Design review: a nanobody against the DNA ligase D 3'-phosphoesterase domain

The target is the DNA ligase D 3'-phosphoesterase domain-containing protein from Bacteria, and the binder is a nanobody, a single antibody domain. Residue numbers simply count along each chain as shown.

Target sequence: MRAYVLHKHKADKAGLHYDFRYERNGKLYSWALPKGMPPIGEKRLAIYTEPHSMEWKNFEGKIPKGEYGAGEVEIYDKGNLEIIEEKPSEKITFILNGRRYEGKYSLVRLDKEKWLMIKSSK

Starting binder sequence: QVQLQESGGGLVQPGGSLRLSCIASGRTSSIDFMGWFRQVPGKERTFVSGIITDNDDTYYVNSVKGRFTISRDRAKNTVYLQMNSLKPEDTAVYYCAAVDVAELYHYWGQGTQVTVSS

Folding the sequences together gives this model.
């Protein structure tokens, strides 16, 4: 079981988006979701960003003006995920056990930092 | 097994417009994403715009929002990129891409040159 957090981020420059993060090797690997988590049967763009330290697992608050990602951050969902397949540069398939989001998801790389997040029917 | 062919590139003045086309042929029913990437010589290929084939949802890199519009003609298996208010910074080779998520297949066109110069 790996830690999972979904941050709702009202960024000063980028605007509203969500950050999906999961624990791997002591870091929170992260994707920005401009349109949020996909509903069942849908696919949405996910943008890979620099991994965050584990202290972000419980972070809520303001990121100061002038810093990367300045704006307000809240925990929108949290819980655990179970890895089914983990090819970190290509595809990650997991079962999500959050308070808001549950079920089987995949992250599939399109090119470099551009990925798709997919919600499967199971 | 999917072939992509781009067209519509060329030389244009700053502020001008071009419309790129990408025709997909072969086994296109399994494609989940189609989009445009661009590459300047000596630099890495970067994302421009994309469309999700299930629901035609669209995405843009910030530098082209409001200037470029991606669209799709399902009957012709064609994706378009309408490029307005072109800037010298938009000069690049534009590549069409298609992705089959289930098989992890990535298809690329041969590219079409766009040059924005006075």
């Amino acid at each position: 079981m790996r830690a999972y957090v979904l941050h709702k981020h009202k960024a000063d420059k980028a605007g509203l988006h969500y950050d999906f993060r999961y624990e791997r090797n002591g870091k929170l690997y992260s994707w920005a979701l401009p349109k949020g988590m996909p509903p069942i049967g849908e696919k949405r763009l996910a943008i890979y960003t620099e991994p965050h330290s584990m202290e972000w697992k419980n972070f809520e608050g303001k990121i100061p003006k002038g810093e990367y990602g300045a704006g307000e951050v809240e925990i929108y969902d949290k819980g655990n995920l179970e890895i089914i397949e983990e090819k970190p540069s290509e595809k990650i398939t997991f079962i999500l056990n959050g308070r808001r989001y549950e079920g089987k998801y995949s992250l599939v790389r399109l090119d470099k930092e551009k990925w798709l997040m997919i919600k499967s029917s199971k | 097994q999917v072939q992509l062919q781009e067209s519509g590139g060329g030389l244009v003045q700053p502020g001008g417009s071009l419309r790129l086309s990408c025709i997909a042929s072969g086994r296109t029913s399994s494609i989940d994403f189609m989009g445009w990437f661009r590459q300047v010589p000596g630099k890495e290929r970067t994302f421009v715009s994309g469309i999700i084939t299930d629901n035609d949802d669209t995405y843009y890199v910030n530098s082209v929002k409001g200037r470029f519009t991606i669209s799709r003609d399902r009957a012709k298996n064609t994706v378009y990129l309408q490029m307005n208010s072109l800037k010298p910074e938009d000069t690049a080779v534009y590549y069409c891409a298609a992705v089959d998520v289930a098989e992890l297949y990535h298809y690329w066109g041969q590219g079409t040159q766009v040059t924005v110069s006075s």

The structures and the changes in binding described here are all computed by a model; none has been measured.

The first variant carries two substitutions in CDR3 of the binder, V99→M and L104→Y. Once they are introduced, the binder is predicted to become a tighter binder. V99 sits against the target's L110, and M99 keeps that contact with a longer side chain. L104 lies against the target's E90 and K91; Y104 stays on E90 and reaches V108 instead of K91. The salt bridge from the binder's E44 to the target's K112 is lost. A plausible reason for the gain is the larger nonpolar surface the two new side chains offer, though the pair was made together and neither can claim the credit. Both substitutions carry forward into the baseline.

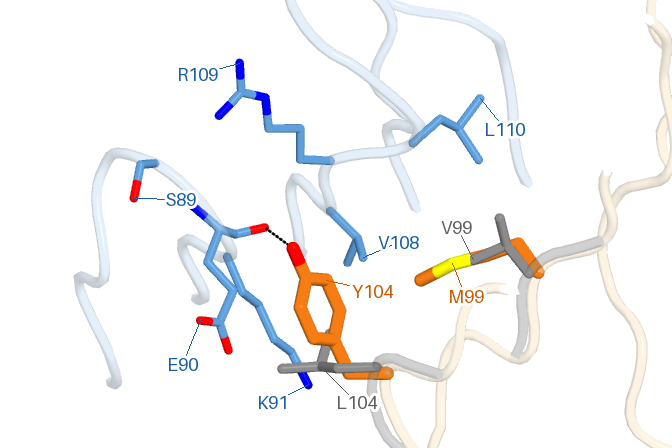
V99→M and L104→Y on the binder, old side chains gray and new ones orange, with target residues including E90, V108 and L110 in blue. In every panel, a dashed line is a polar contact in that particular model; the text counts only contacts that most of the models share.

The next variant changes two CDR2 residues, D57→L and Y59→Q. It is thought to leave this binder far less able to bind the target. In the baseline, D57 forms a salt bridge with the target's K35, while Y59 lies over K35, R44 and L45 and its side chain hydrogen-bonds to the backbone of L45. The model gives no reliable placement for the variant, so its new contacts are unknown. The likely problem is that leucine cannot pair with a lysine and glutamine has no aromatic ring, but the two losses cannot be separated. The baseline stands.

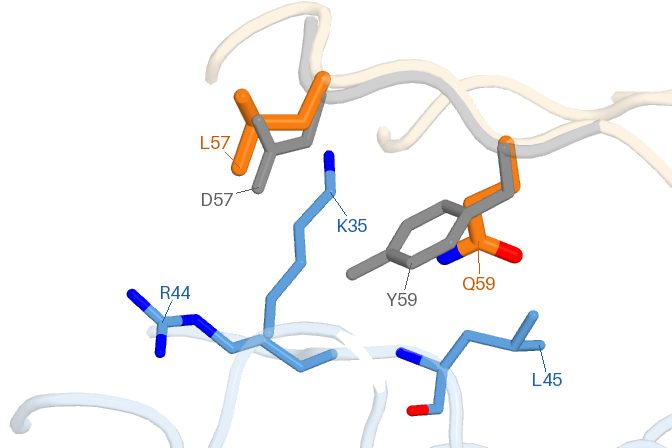
D57→L and Y59→Q laid onto the earlier design's pose, near the target's K35, R44 and L45.

Y59→L and H106→V on the binder: predicted binding is far down against the baseline. Y59 has the role just described. H106, in CDR3, rests on the target's L110, and its side chain hydrogen-bonds to the backbone of R109 and L110. The variant's binding pose is too uncertain to read contacts from. Neither leucine nor valine has a side chain that can hydrogen-bond, which probably matters here, although the variant does not show which position costs more. Neither substitution is kept.

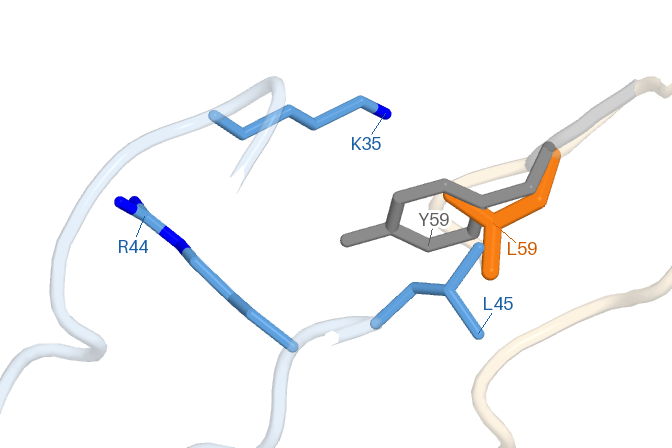
Y59→L laid onto the earlier design's pose, with the target's K35, R44 and L45.

A single substitution follows at the same CDR3 histidine, H106→W. Once it is introduced, the binder is predicted to become a much weaker binder. The histidine's contacts with R109 and L110 of the target are the ones at stake, and no dependable pose shows what replaces them. Tryptophan is aromatic and can still donate a hydrogen bond, so lost polarity alone is a poor explanation; its much greater bulk is the likelier one. H106 stays in the baseline.

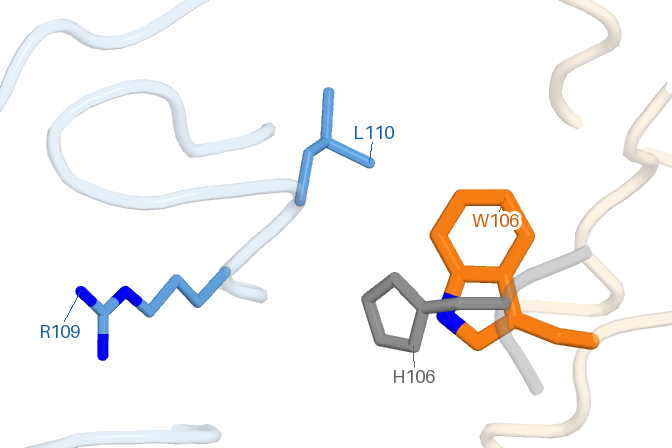
H106→W on the binder, beside the target's R109 and L110.

In CDR1, the variant D32→E is thought to leave this binder far less able to bind the target. D32 sits against the target's K43 and forms a salt bridge with it. Glutamate carries the same negative charge on a side chain one carbon longer, yet the model cannot settle on a pose for it. Since the charge is unchanged, the added length is the probable culprit, which suggests that the fit around K43 is close. D32 remains.

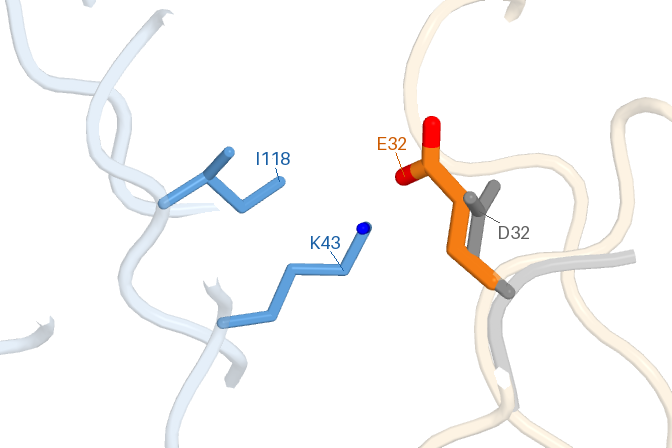
D32→E on the binder, with the target's K43 and I118.

F33→K in CDR1, D57→E in CDR2 and Y104→I in CDR3, all on the binder: predicted binding is far down against the baseline. F33 lies on the target's L110, D57 pairs with K35, and Y104 covers E90 and V108. The modelled complex is too unsure to give new contacts for any of them. Placing a charged lysine where a phenylalanine meets a leucine looks unfavorable, but three changes at once leave the share of each unknown, and all three are dropped.

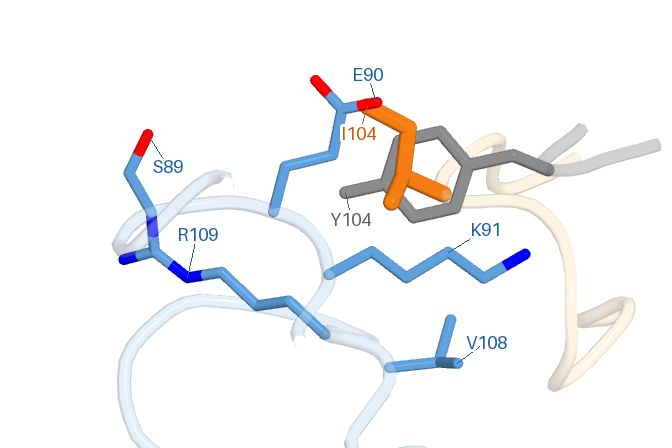
Y104→I laid onto the earlier design's pose, near target residues including E90, K91 and V108.

Another triple variant combines D32→G, N55→Q and Y59→F. Once these are introduced, the binder is predicted to become a weaker binder, by a plain margin. Here the model does show the new contacts. G32 has no side chain to pair with the target's K43 and makes only slight contact with K43 and L116. Q55 keeps the hydrogen bond that N55 makes to the target's E42 and also lies against it. F59 still covers L45 and now touches K114, but it leaves K35 and R44 and, lacking a hydroxyl, gives up the hydrogen bond to L45. The binder's I52 gains contacts with K43, L45 and L116, while R45 loses its salt bridge with D111. The lost polar links probably outweigh the added nonpolar contact, with no single substitution to blame. The baseline is unchanged.

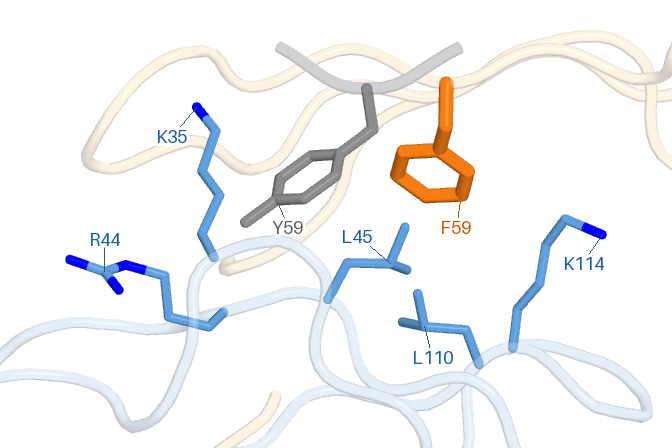
Y59→F on the binder, with target residues including K35, R44, L45 and K114.

Attention returns to CDR3 with one substitution, M99→F. This variant is thought to leave this binder better able to bind the target. M99 rests on the target's L110, and F99 does the same with an aromatic ring. Nearby, the binder's F33 gains contact with L116, while N55 loses its hydrogen bond to E42. The extra nonpolar contact is a reasonable explanation, and because this is a single change, the predicted gain belongs to it. F99 enters the baseline.

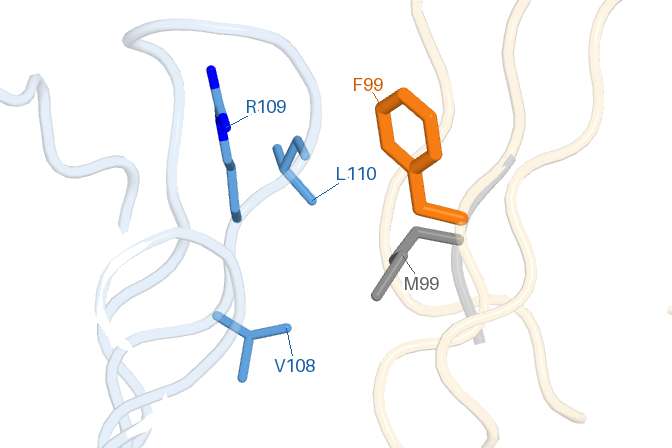
M99→F on the binder, with the target's V108, R109 and L110.

F99→L, E103→K and Y105→K on the binder, all in CDR3: predicted binding is up against the baseline. L99 keeps the contact with the target's L110. Residues 103 and 105 have no steady contact with the target either before or after the change, and the binder's V101 loses its contact with V108. The listed contacts therefore do not explain the gain. It belongs to the three substitutions as a set, and it does not show that leucine by itself beats phenylalanine at 99. L99, K103 and K105 all join Y104 in the new baseline.

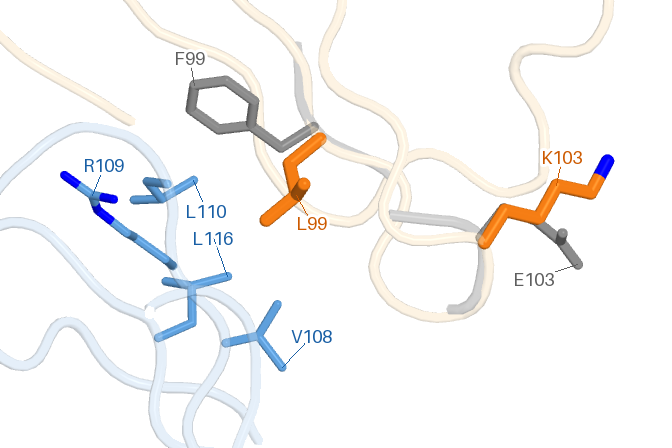
F99→L and E103→K on the binder, with target residues including V108, L110 and L116.

Two CDR2 substitutions come next, I52→L and D54→W. Once they are introduced, the binder is predicted to become a much weaker binder. I52 only grazes the target's K43 and L116, while D54 forms a salt bridge with K43. No trustworthy pose emerges for the variant. Tryptophan carries no negative charge to offer K43, a likely source of trouble, but the accompanying change at I52 keeps that from being certain. Both original residues stay.

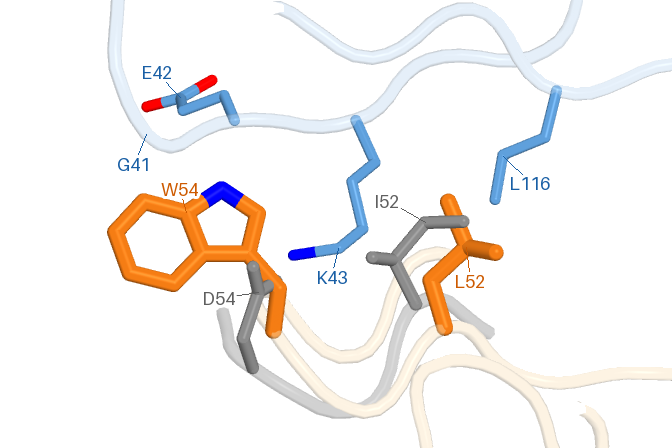
I52→L and D54→W on the binder, with the target's G41, E42, K43 and L116.

The variant combining D32→Y, I52→D and Y104→H is thought to leave this binder far less able to bind the target. It alters the D32 salt bridge with K43, the light touch of I52 on K43 and L116, and the cover Y104 gives to E90 and V108. The model is not sure enough of the complex to say what the new side chains do. Tyrosine at 32 cannot supply the negative charge that K43 had, which may contribute, but the result cannot be divided among the three. None is retained.

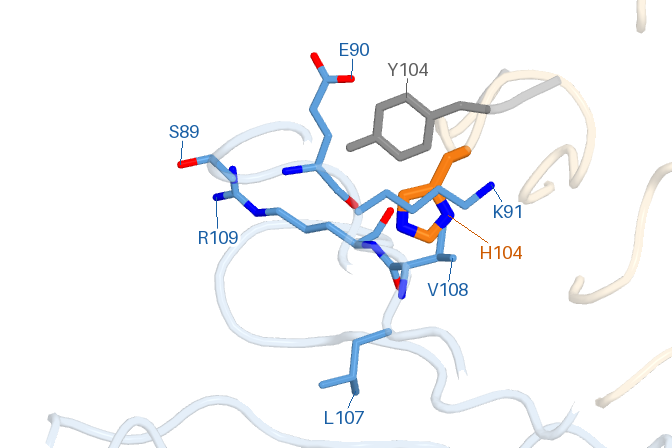
Y104→H laid onto the earlier design's pose, with target residues including E90, K91 and V108.

H106→Y on the binder: predicted binding is far down against the baseline. The histidine again stands to lose its contact with the target's L110 and its hydrogen bonds to the backbone of R109 and L110, and no clear pose shows what tyrosine does instead. Tyrosine is aromatic and can hydrogen-bond, so, as with tryptophan, its larger size is the more likely obstacle. The histidine is kept.

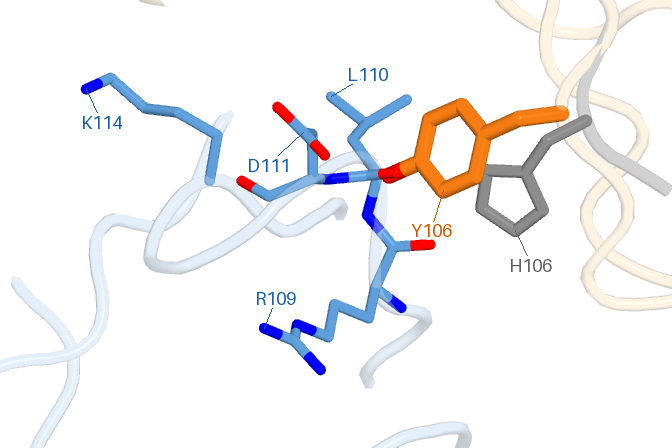
H106→Y laid onto the earlier design's pose, with the target's R109, L110, D111 and K114.

The variant D32→Q tests the CDR1 aspartate alone. Once the substitution is introduced, the binder is predicted to become a much weaker binder. Q32 still lies against the target's K43, but the salt bridge is gone. Elsewhere, the binder's Y104 gains a hydrogen bond to the backbone of E90, which evidently does not make up for it in the prediction. Glutamine is polar but uncharged, so the missing negative charge is the natural explanation. D32 stays.

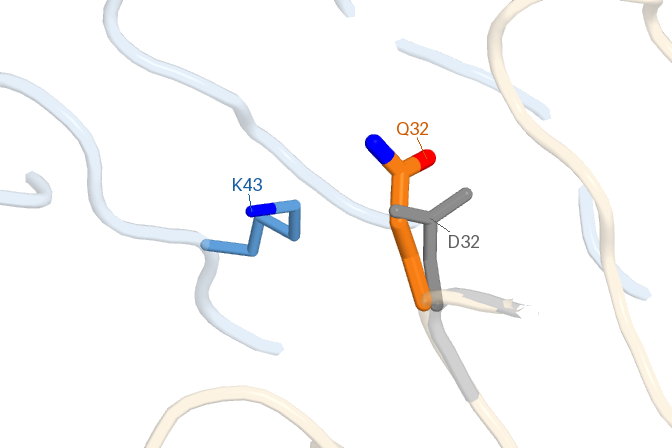
D32→Q on the binder, with the target's K43.

Three acidic residues are replaced together in D32→N, D54→G and D57→Y. This variant is thought to leave this binder far less able to bind the target. In the baseline, D32 and D54 both form salt bridges with K43, and D57 forms one with K35. None of the replacements carries a negative charge, and the model finds no settled pose. Losing all three charges opposite two lysines is the probable reason, though the variant cannot rank them. All three aspartates are restored.

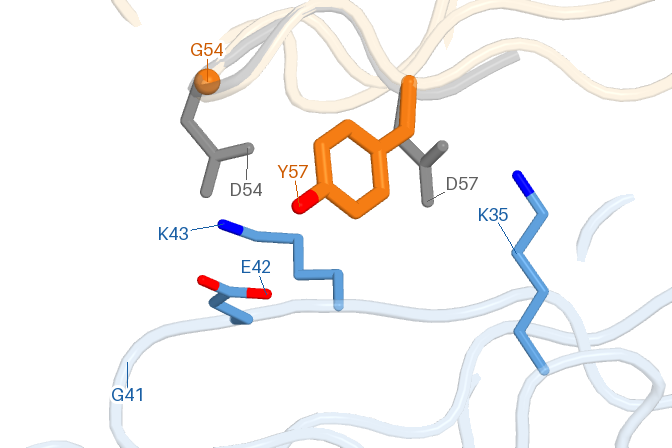
D54→G and D57→Y laid onto the earlier design's pose, with the target's K35, G41, E42 and K43.

I52→V and Y104→R on the binder: predicted binding is far down against the baseline. I52 makes only light contact with K43 and L116, whereas Y104 lies on E90 and V108. The new contacts cannot be read with any assurance. Arginine replaces an aromatic ring with a positive charge in an area that also holds target lysines, a possible cause, but the change at I52 clouds the reading. The baseline keeps both residues.

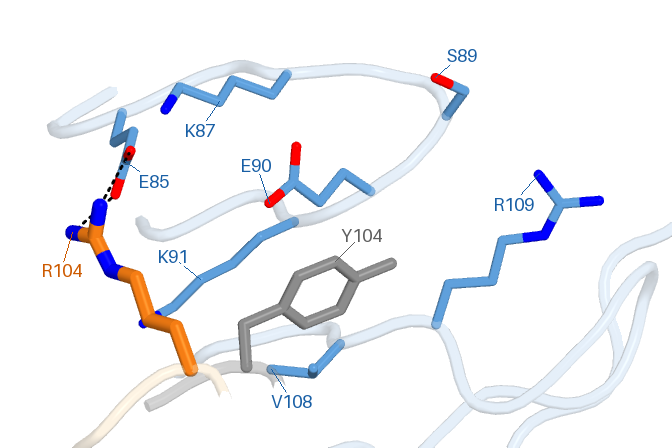
Y104→R on the binder, with target residues including E85, K87, E90 and K91.

Y104→R is then made alone. Once it is introduced, the binder is predicted to become a much weaker binder. This time the contacts are visible: R104 gives up those with E90 and V108 and forms a salt bridge with the target's E85, but its positive charge also sits close to K87 and K91. Repulsion from those lysines, together with the lost aromatic contact, probably outweighs the new pairing. Y104 remains.

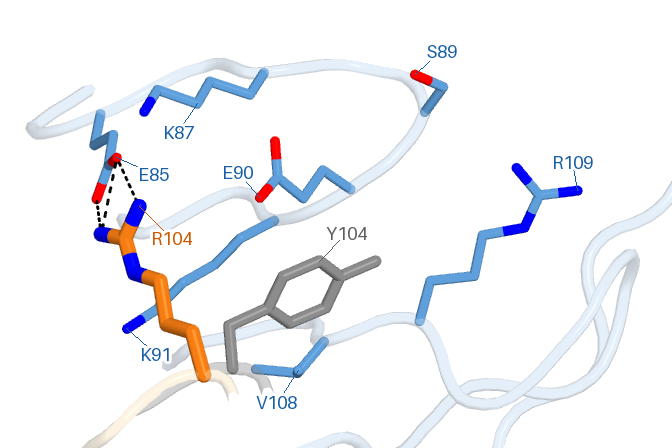
Y104→R as a single substitution, with target residues including E85, K87, E90 and K91.

The variant joining D32→L to Y104→R is thought to leave this binder far less able to bind the target. Leucine cannot form the salt bridge that D32 makes with K43, and arginine at 104 is already predicted to be harmful alone. The model offers no firm pose, so how much leucine adds to the damage is unknown. Neither change is carried forward.

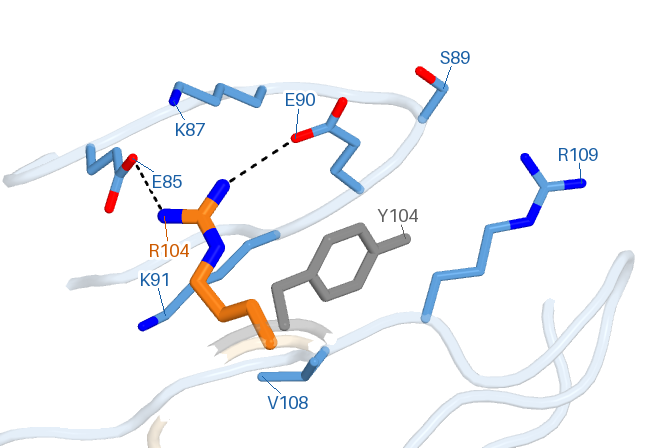
Y104→R from the variant that also carries D32→L, with target residues including E85, K87, E90 and K91.

L99→R on the binder: predicted binding is far down against the baseline. L99 rests on the target's L110, and no reliable arrangement is found for the arginine. A long, charged side chain is a poor match for a leucine, which fits the contrast with the nonpolar residues accepted at this position. L99 stays.

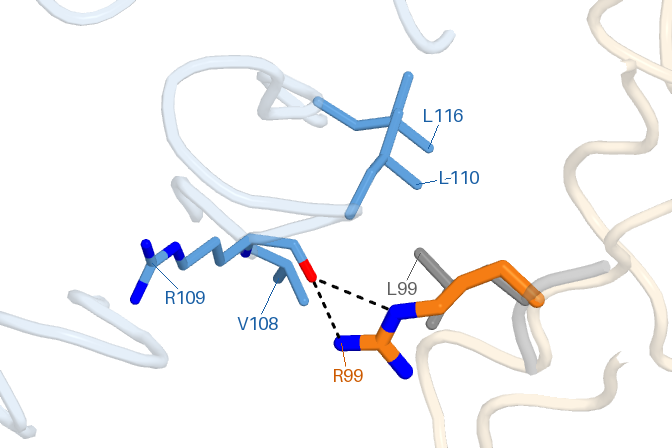
L99→R on the binder, with the target's V108, R109, L110 and L116.

Y104→H is tried alone. Once it is introduced, the binder is predicted to become a much weaker binder. Y104 lies on the target's E90 and V108; H104 only brushes E90 and no longer reaches V108. Histidine is smaller and more polar than tyrosine, so the loss of nonpolar contact is the likely reason. The baseline keeps Y104.

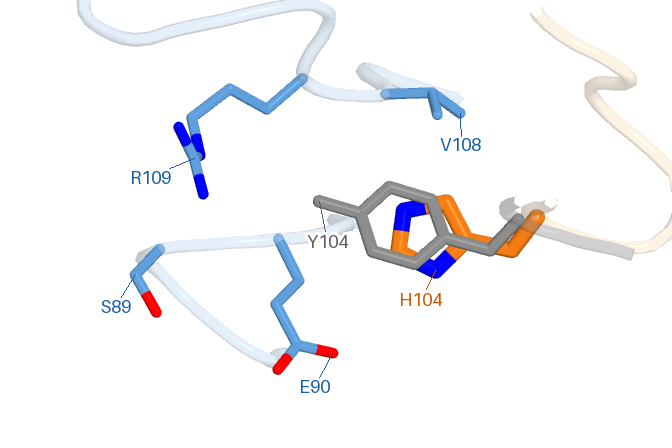
Y104→H on the binder, with the target's S89, E90, V108 and R109.

The best design is therefore the baseline carrying L99, K103, Y104 and K105, and it is predicted to bind far better than the starting binder.

Final binder sequence: QVQLQESGGGLVQPGGSLRLSCIASGRTSSIDFMGWFRQVPGKERTFVSGIITDNDDTYYVNSVKGRFTISRDRAKNTVYLQMNSLKPEDTAVYYCAALDVAKYKHYWGQGTQVTVSS

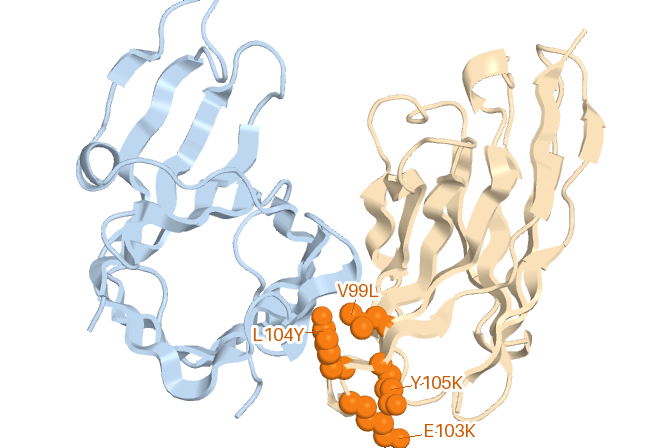
The whole final complex, target in pale blue and binder in pale orange, with the side chains that differ from the starting binder shown as orange spheres.

What the predictions favor is a binder that matches two kinds of surface on this target. The first is basic. K43 calls for an aspartate at 32: glutamine and glutamate each fail there alone, so both the charge and the short side chain appear to matter. D54 also pairs with K43 and D57 with K35. Keeping both is sensible, although every change at these two positions was made alongside others, so their individual worth is unproven.

The second surface is nonpolar and centers on L110, with V108 beside it. Position 99 should carry a nonpolar side chain; methionine, phenylalanine and leucine all appear in improved designs, while arginine is strongly disfavored. Position 104 favors tyrosine, which covers E90 and V108; histidine and arginine are each predicted to be much worse there, and arginine also comes near K87 and K91. H106 is best left alone, since its side chain reaches the backbone of R109 and L110, and both larger aromatic residues fail in its place.

Y59 joins the two surfaces, combining a ring over K35, R44 and L45 with a hydrogen bond to L45. Its replacements all appear in weaker variants, but never alone, so the case for keeping it is good rather than settled. The same caution applies to F33 and I52. The lysines at 103 and 105 belong to an improved set, yet they touch nothing steadily, and their benefit remains unexplained. Above all, the predictions advise against giving up negative charge opposite K35 and K43, or placing positive charge at 99 or 104.